The nanobody covers a helical surface on an Hpt domain-containing protein from Candidatus Magnetobacterium casensis. Two stretches of the target chain form this site, which mixes small hydrophobic side chains with polar and charged ones.

Target sequence: MAFEEDDEVIATYIEETSDRLDEIEDTLLGIHRTSRQEQEALLHGIFRCAHSIKAGANLLNLKHIEAISHSMENVLQFFRQHRHLPDEDAVTVLLSAIDGIRDLLRDIRVGRTSNISPAGVVSIVERLNMLMGQLHKP

Starting nanobody: QVQLQESGGGLVQAGGSLRLSCAASGSISSFNNLGWYRQAPGKQRELVAVIVNGVIIYADSVKGRFTISRDNAKNTVYLQMDSLRPEDTAVYYCNAIRSGGTFSQYWGQGTQVTVSS

Folding the sequences together gives this model.
């Protein structure tokens, strides 16, 4: 019973997180072509997606996904709070983070840790943190 | 500016233990990435163990043998190294990154760990 419920919860998390990552990616690639009013709602939406990914990862003890999504959430929150669109460099970093989480989800699905290394996870987090530092430069 | 100073390195026999300390000149509670890297002769600096966004990540080669921890009251990060192997011989560097505001990255000067057969 407990193993069955845990397997279903993790499978649901993988599916929901995959959908949320697709939404973030699609929004990042298209937000510059939307109206200013739509942009505010879209930035709020992708912030909520990142928050949900992080919350689920924390609950399920998925430490590597939690680490990446935490930094991704911080970056998206900056853009949401300042009503500021990410530039090409920010989009590139955010897309690499999305791909990193996709690799981690694939590893969970197949039960292996072959798609991304611990150093790869830290590298993604570091790039997001560096982006945050650049965004706060005077 | 925060300064980082490593200590606790030295010569130890294979199978032995060492505890590295990294003392910060200021509060470490604001750092969201704290950890240890190492560089062996002729090799690139590599991740050993980091605490990032409240989670601990280890390199595969040290998992189960090394333990990272922090003491915010003492502004210190530790690396407990057990079951040491000659392959662990390297200079160990402390690293701290603060984000969420002005990005800041700090490195220590390193402490030598030598593991003999």
């Amino acid at each position: 019973m407990a193993f069955e419920e845990d397997d279903e919860v993790i499978a649901t998390y993988i599916e929901e997180t995959s959908d949320r990552l697709d939404e973030i990616e699609d929004t990042l690639l298209g937000i510059h072509r939307t109206s200013r009013q739509e942009q505010e709602a879209l930035l709020h939406g992708i912030f909520r997606c990142a928050h949900s990914i992080k919350a689920g990862a924390n609950l399920l003890n998925l430490k590597h996904i939690e680490a990446i999504s935490h930094s991704m959430e911080n970056v998206l929150q900056f853009f949401r709070q300042h009503r500021h669109l990410p530039d090409e460099d920010a989009v590139t970093v955010l897309l690499s983070a999305i791909d990193g989480i996709r690799d981690l989800l694939r590893d969970i699905r197949v039960g292996r840790t072959s798609n991304i290394s611990p150093a790869g996870v830290v590298s993604i987090v570091e790039r997001l943190n560096m982006l945050m530092g650049q965004l706060h430069k005077p | 500016q925060v300064q980082l100073q490593e200590s606790g390195g030295g010569l130890v026999q294979a199978g032995g233990s060492l505890r590295l300390s990294c003392a910060a000149s200021g509060s470490i509670s604001s750092f969201n990435n704290l950890g240890w890297y190492r560089q062996a002769p002729g090799k690139q600096r590599e991740l050993v163990a980091v605490i990032v966004n409240g989670v601990i990540i280890y390199a595969d080669s040290v998992k189960g043998r090394f333990t990272i921890s922090r003491d915010n009251a003492k502004n210190t990060v530790y690396l407990q190294m057990d079951s040491l192997r000659p392959e662990d011989t390297a200079v160990y560097y402390c690293n701290a990154i603060r984000s969420g505001g002005t990005f800041s990255q700090y490195w220590g000067q390193g402490t030598q760990v030598t593991v003999s057969s």

Residues are numbered sequentially along each chain, not by an antibody scheme. Every structure here is computed, and each change in binding comes from how a structure prediction model rates that variant's interface, not from an experiment.

At the start, the binder's CDR2 lies across the target's Lys63 to Ser71 and a hydrophobic patch of Pro118, Val122 and Val125. CDR3 runs along the target from Glu126 to His136. Each mutant is built on the best design so far, called the template.

## Mutant 1: positions 97 and 103

Swapping Ile97 to Val and Phe103 to Tyr, both in CDR3, is predicted to boost binding greatly. Val97 rests against the target's Glu126, as Ile did. Tyr103 keeps the ring's contacts with the target's Asn129, Met130 and Gly133 and adds a hydrogen bond to Glu126. A hydroxyl suits that carboxylate, making Tyr the likelier contributor, though neither swap is tested alone. Both enter the template.

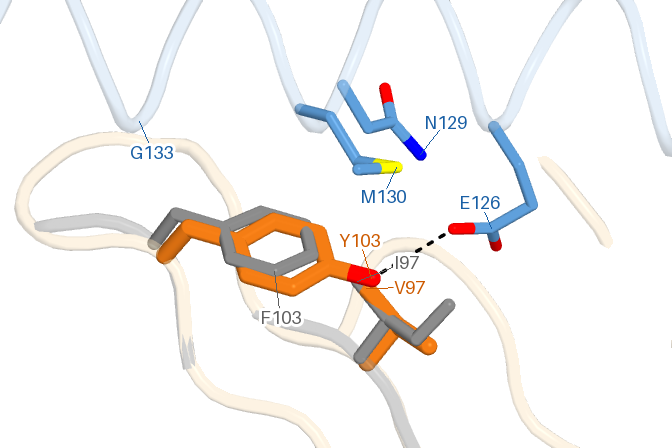
Phe103 to Tyr and Ile97 to Val, with old side chains in gray, new ones in orange and the target's Glu126, Asn129, Met130 and Gly133 in blue. Dashes in these pictures mark polar contacts in a single prediction; some don't hold up in repeat predictions, and the text doesn't count them.

## Mutant 2: position 53

Asn53 to Arg, in CDR2, scores far below the template. Asn53 hydrogen bonds to the target's Ser71 and the backbone of Ala67 while leaning on His70. With Arg, the model cannot place the binder reliably. The site probably suits a short amide better than a long, charged chain, and Asn stays.

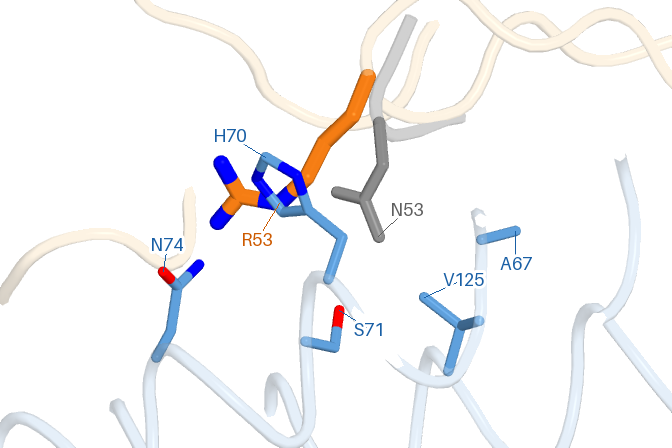
Asn53 to Arg, laid onto the earlier pose near the target's Ala67, His70 and Ser71.

## Mutant 3: position 102

Thr102 to Ser, in CDR3, is predicted to be tolerated, with no real change. Thr only grazes the target's His136 and Ser makes no lasting contact, so the lost methyl group apparently does little. The template keeps Thr.

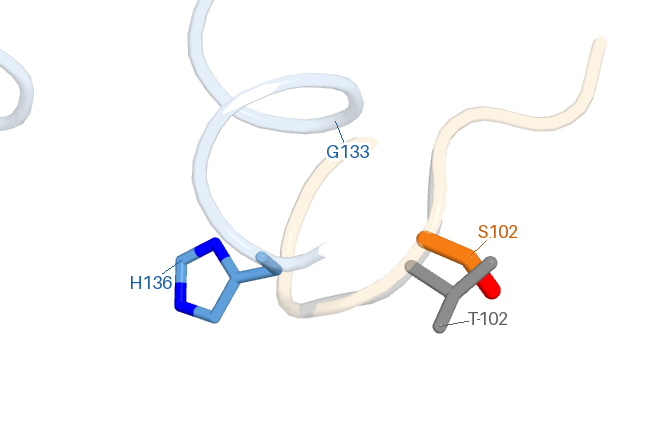
Thr102 to Ser beside the target's Gly133 and His136.

## Mutant 4: positions 57 and 97

With Ile57 to Leu in CDR2 and Val97 to Ile, the design comes out far behind in the prediction. The binder settles differently: position 57 trades the target's His64 and Pro118 for Val121 and Val125, keeping Val122, and position 97 moves from Glu126 to Asn129. The binder's Asn33 also loses a hydrogen bond to Glu126. This rearrangement may matter more than either conservative swap in itself. Neither is kept.

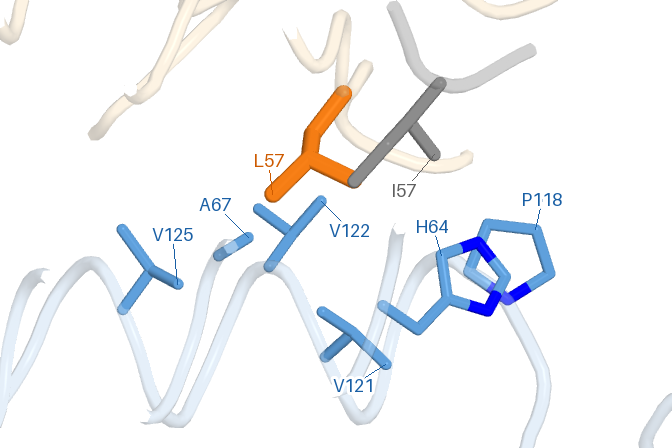
Ile57 to Leu among the target's His64, Pro118, Val121, Val122 and Val125.

## Mutant 5: positions 53, 97 and 99

Asn53 to Val, Val97 to Leu and Ser99 to Asp are together predicted to be highly damaging. No dependable binding arrangement emerges. Val cannot make Asn53's side-chain hydrogen bonds, a plausible cause, but Asp99 also replaces a Ser that hydrogen bonds to the target's Asn129, and Leu97 changes the shape next to Glu126. All three are dropped.

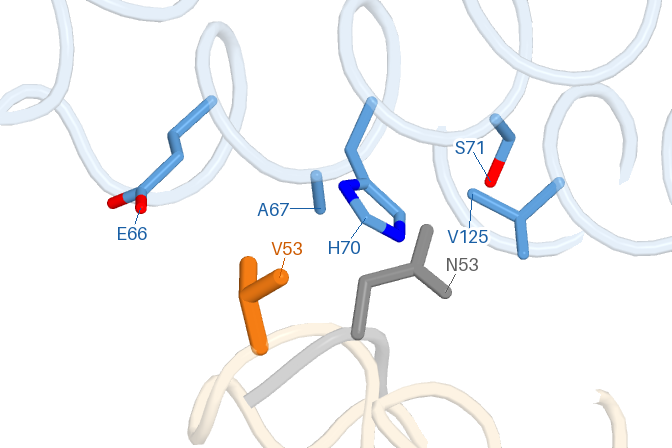
Asn53 to Val with the target's Ala67, His70 and Ser71.

## Mutant 6: positions 50 and 103

Val50 to Phe in CDR2, paired with Tyr103 to Glu, is predicted to diminish binding. Phe50 makes fuller contact with the target's Val122 than Val does. Glu103, however, holds on to nothing, giving up Tyr's hydrogen bond to Glu126 and its contacts with Asn129, Met130 and Gly133. Losing the ring probably outweighs any gain at position 50, and the template stands.

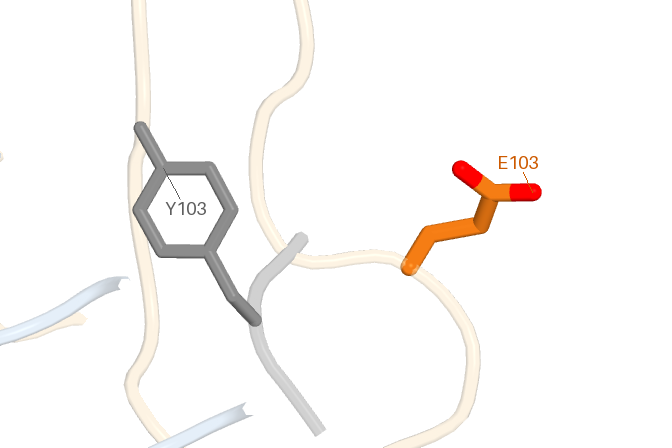
Tyr103 to Glu, with the old binder laid onto the new pose and no target residue close enough to draw.

## Mutant 7: position 102

Thr102 to Pro scores about level with the template. Both residues just brush the target's His136. Even a backbone-restricting Pro makes little difference, which suggests a permissive position at the rim. Thr remains.

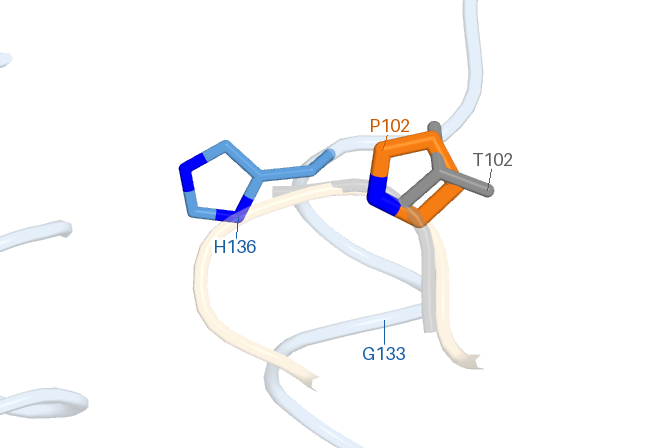
Thr102 to Pro near the target's Gly133 and His136.

## Mutant 8: positions 33, 54 and 97

The combination of Asn33 to Ile in CDR1, Gly54 to Asp in CDR2 and Val97 to Ile comes out ahead in the prediction. Position 33 exchanges its hydrogen bond to the target's Glu126 for hydrophobic contact with Val122 and Val125, a natural match for Ile. The binder's Gln105 now bonds to Glu126, and its Asn32 to Asn129. Position 54 stays clear of the target, and Ile97 meets Glu126 as Val did. Ile33 is the most appealing explanation, but it is not isolated. All three join the template.

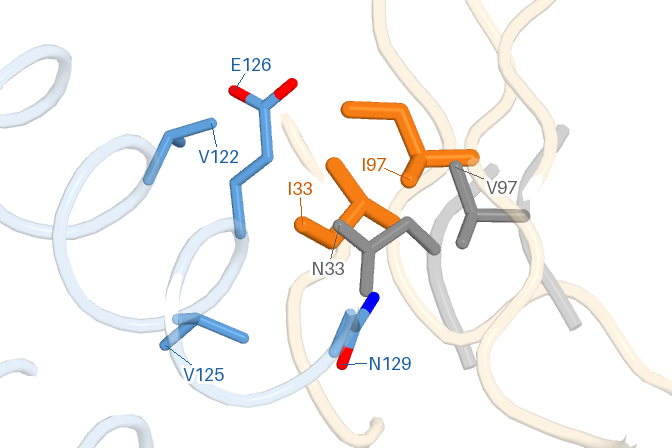
Asn33 to Ile and Val97 to Ile facing the target's Val122, Val125, Glu126 and Asn129.

## Mutant 9: positions 32, 97 and 101

Binding is predicted to diminish sharply with Asn32 to Asp in CDR1, plus Ile97 to Val and Gly101 to Arg in CDR3. Asp32 loses the hydrogen bond to the target's Asn129, Val97 hardly reaches Glu126, and Arg101 merely skims Gly133, His136 and Lys137. The binder's Asn53 also loses its bond to the Ala67 backbone, and Gln105 its bond to Glu126. This thinner polar network may explain the drop. The template is unchanged.

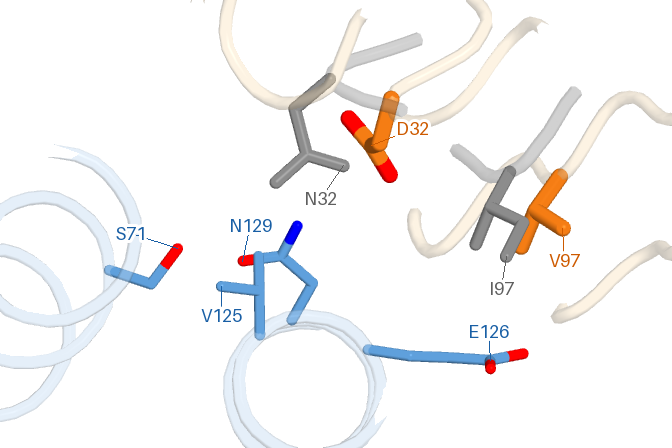
Asn32 to Asp and Ile97 to Val near the target's Val125, Glu126 and Asn129.

## Mutant 10: position 99

Ser99 to Gly, in CDR3, is predicted to be advantageous. In this template Ser99 only brushes the target's Asn129 and Met132, and Gly does the same, while the binder's framework Leu47 gains contact with Ala119. The contacts hardly explain the gain, though Gly may let the loop settle more easily. It is carried forward.

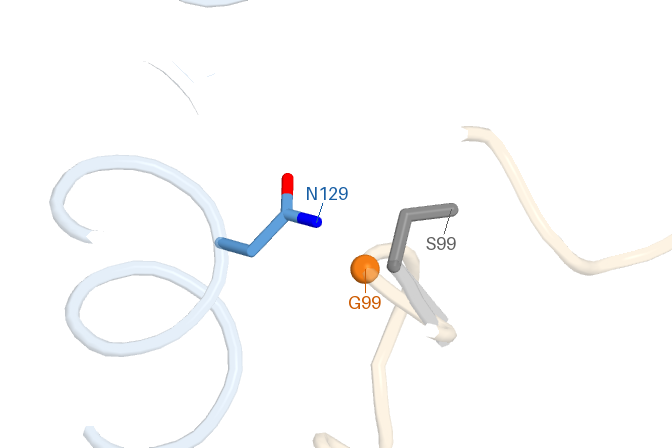
Ser99 to Gly next to the target's Asn129.

## Mutant 11: positions 32 and 56

A mutant carrying Asn32 to Met and, in CDR2, Ile56 to Gly scores far below the template. Met32 touches the target's Asn129 but no longer hydrogen bonds to it, and the binder's Tyr103 loses its bond to Glu126. Position 56 is marginal to Lys63 either way, though Gly could loosen CDR2. Either swap may be responsible, and neither is retained.

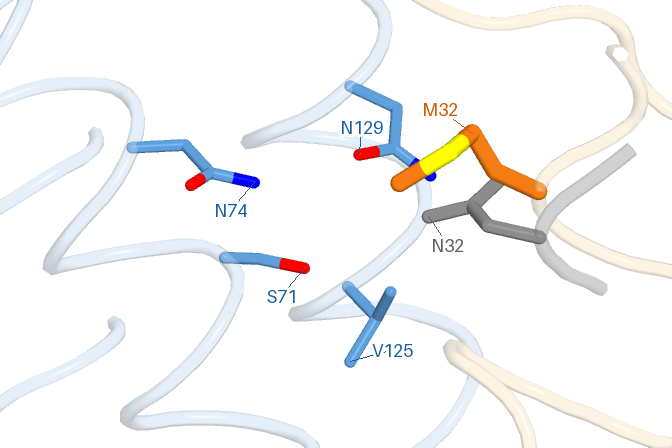
Asn32 to Met with the target's Ser71, Val125 and Asn129.

## Mutant 12: positions 53 and 58

Asn53 to Arg with Tyr58 to Leu, both in CDR2, falls far behind in the prediction. Here Arg53 keeps Asn's hydrogen bonds to the target's Ala67 and Ser71 and adds one to His70, while position 58 stays at the fringe of Pro118. However, the binder's Ile33, Val52 and Ile57 lose contact with Val122, Val125 and Val121, respectively. Arg's bulk may disturb the neighboring fit despite its extra bond. Both swaps are discarded.

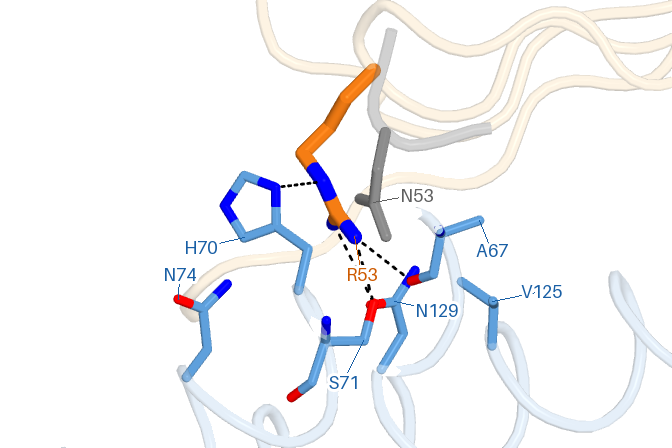
Asn53 to Arg among the target's Ala67, His70, Ser71 and Val125.

## Mutant 13: positions 32, 57 and 103

Asn32 to Leu, Ile57 to Lys and Tyr103 to Arg are predicted to be severely damaging as a set. The model finds no trustworthy placement. Leu cannot reproduce the hydrogen bond to the target's Asn129, Lys brings charge to the largely nonpolar site by His64, Pro118 and Val121, and Arg removes the ring lying on Met130. Any of these could contribute, and none is kept.

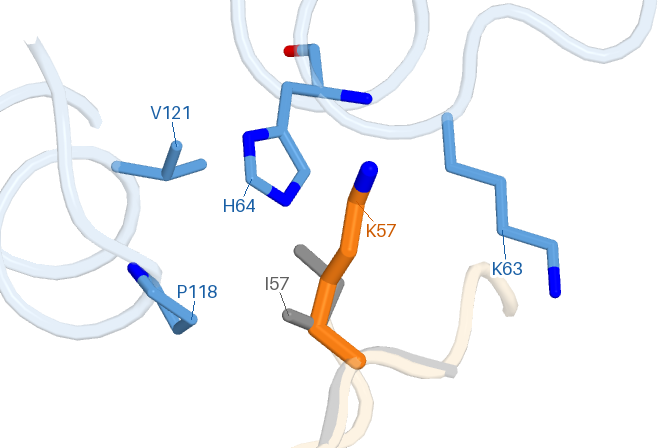
Ile57 to Lys, laid onto the earlier pose by the target's Lys63, His64, Pro118 and Val121.

## Mutant 14: positions 57 and 97

Ile57 to Leu together with Ile97 to Asp scores above the template. Leu57 keeps Ile's contacts with the target's His64, Pro118 and Val121 and also reaches Lys63. Asp97 gains a hydrogen bond to Asn129, although it sits close to the like-charged Glu126, with which the binder's Tyr103 loses both its bond and its contact. The gains apparently outweigh these costs. Leu57 also appears in mutant 4, so its value seems to depend on context. Both swaps enter the template.

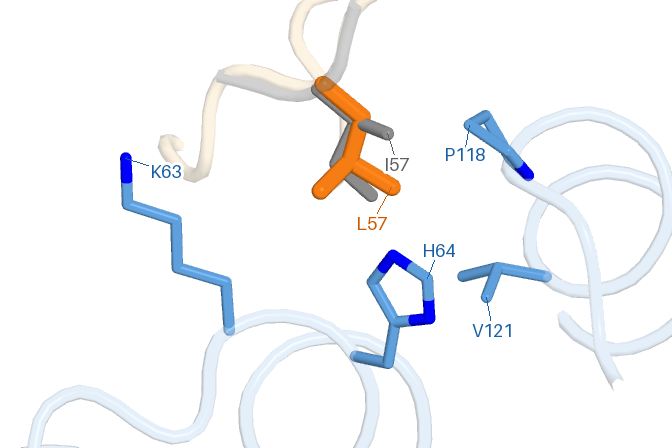
Ile57 to Leu against the target's Lys63, His64, Pro118 and Val121.

## Mutant 15: positions 33 and 58

Ile33 to Met plus Tyr58 to Arg comes out behind in the prediction. Met33 touches the target's Val122, Val125 and Glu126 just as Ile does, and position 58 still only grazes Pro118. The contacts offer no explanation, and the template stays.

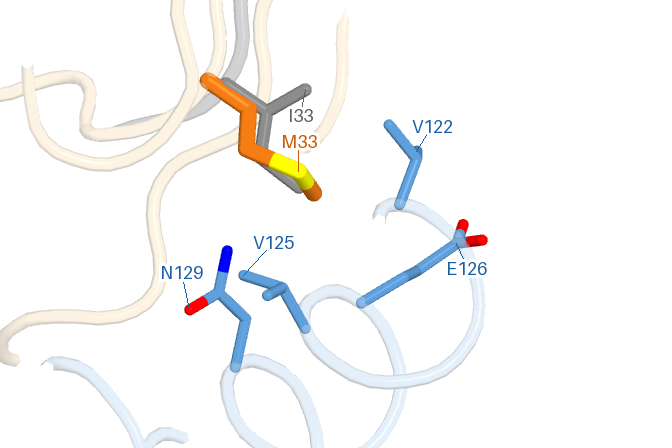
Ile33 to Met facing the target's Val122, Val125 and Glu126.

## What the predictions favor

The best design overall is mutant 14, with a confidently modelled interface and predicted binding far above the start. It carries Ile33, Asp54, Leu57, Asp97, Gly99 and Tyr103.

Final nanobody: QVQLQESGGGLVQAGGSLRLSCAASGSISSFNILGWYRQAPGKQRELVAVIVNDVILYADSVKGRFTISRDNAKNTVYLQMDSLRPEDTAVYYCNADRGGGTYSQYWGQGTQVTVSS

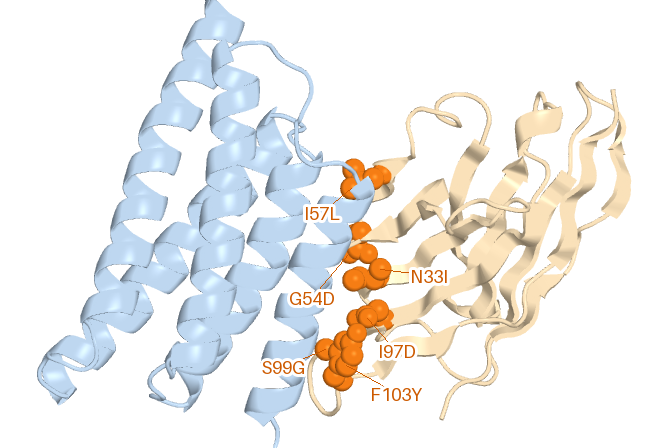
The final complex, with the target in pale blue, the binder in pale orange and side chains that differ from the start as orange spheres.

The predictions favor aliphatic side chains over the target's patch from Pro118 to Val125, supplied by the binder's Ile33, Leu47, Val50, Val52 and Leu57. Around it they favor compact hydrogen-bonding residues: Asn53 for the target's Ala67 and Ser71, Asn32 for Asn129, and Gln105 for Glu126. Position 103 does best with an aromatic ring on the target's Asn129 and Met130. In CDR3, Gly is preferred to Ser at 99, position 102 accepts Thr, Ser or Pro, and position 97 can be aliphatic or Asp depending on its surroundings.

The clearest thing to avoid is Arg at binder position 53. Replacing Asn32, putting Lys at 57 or placing a charge at 103 also looks unfavorable in the predictions, although those swaps are only seen alongside others.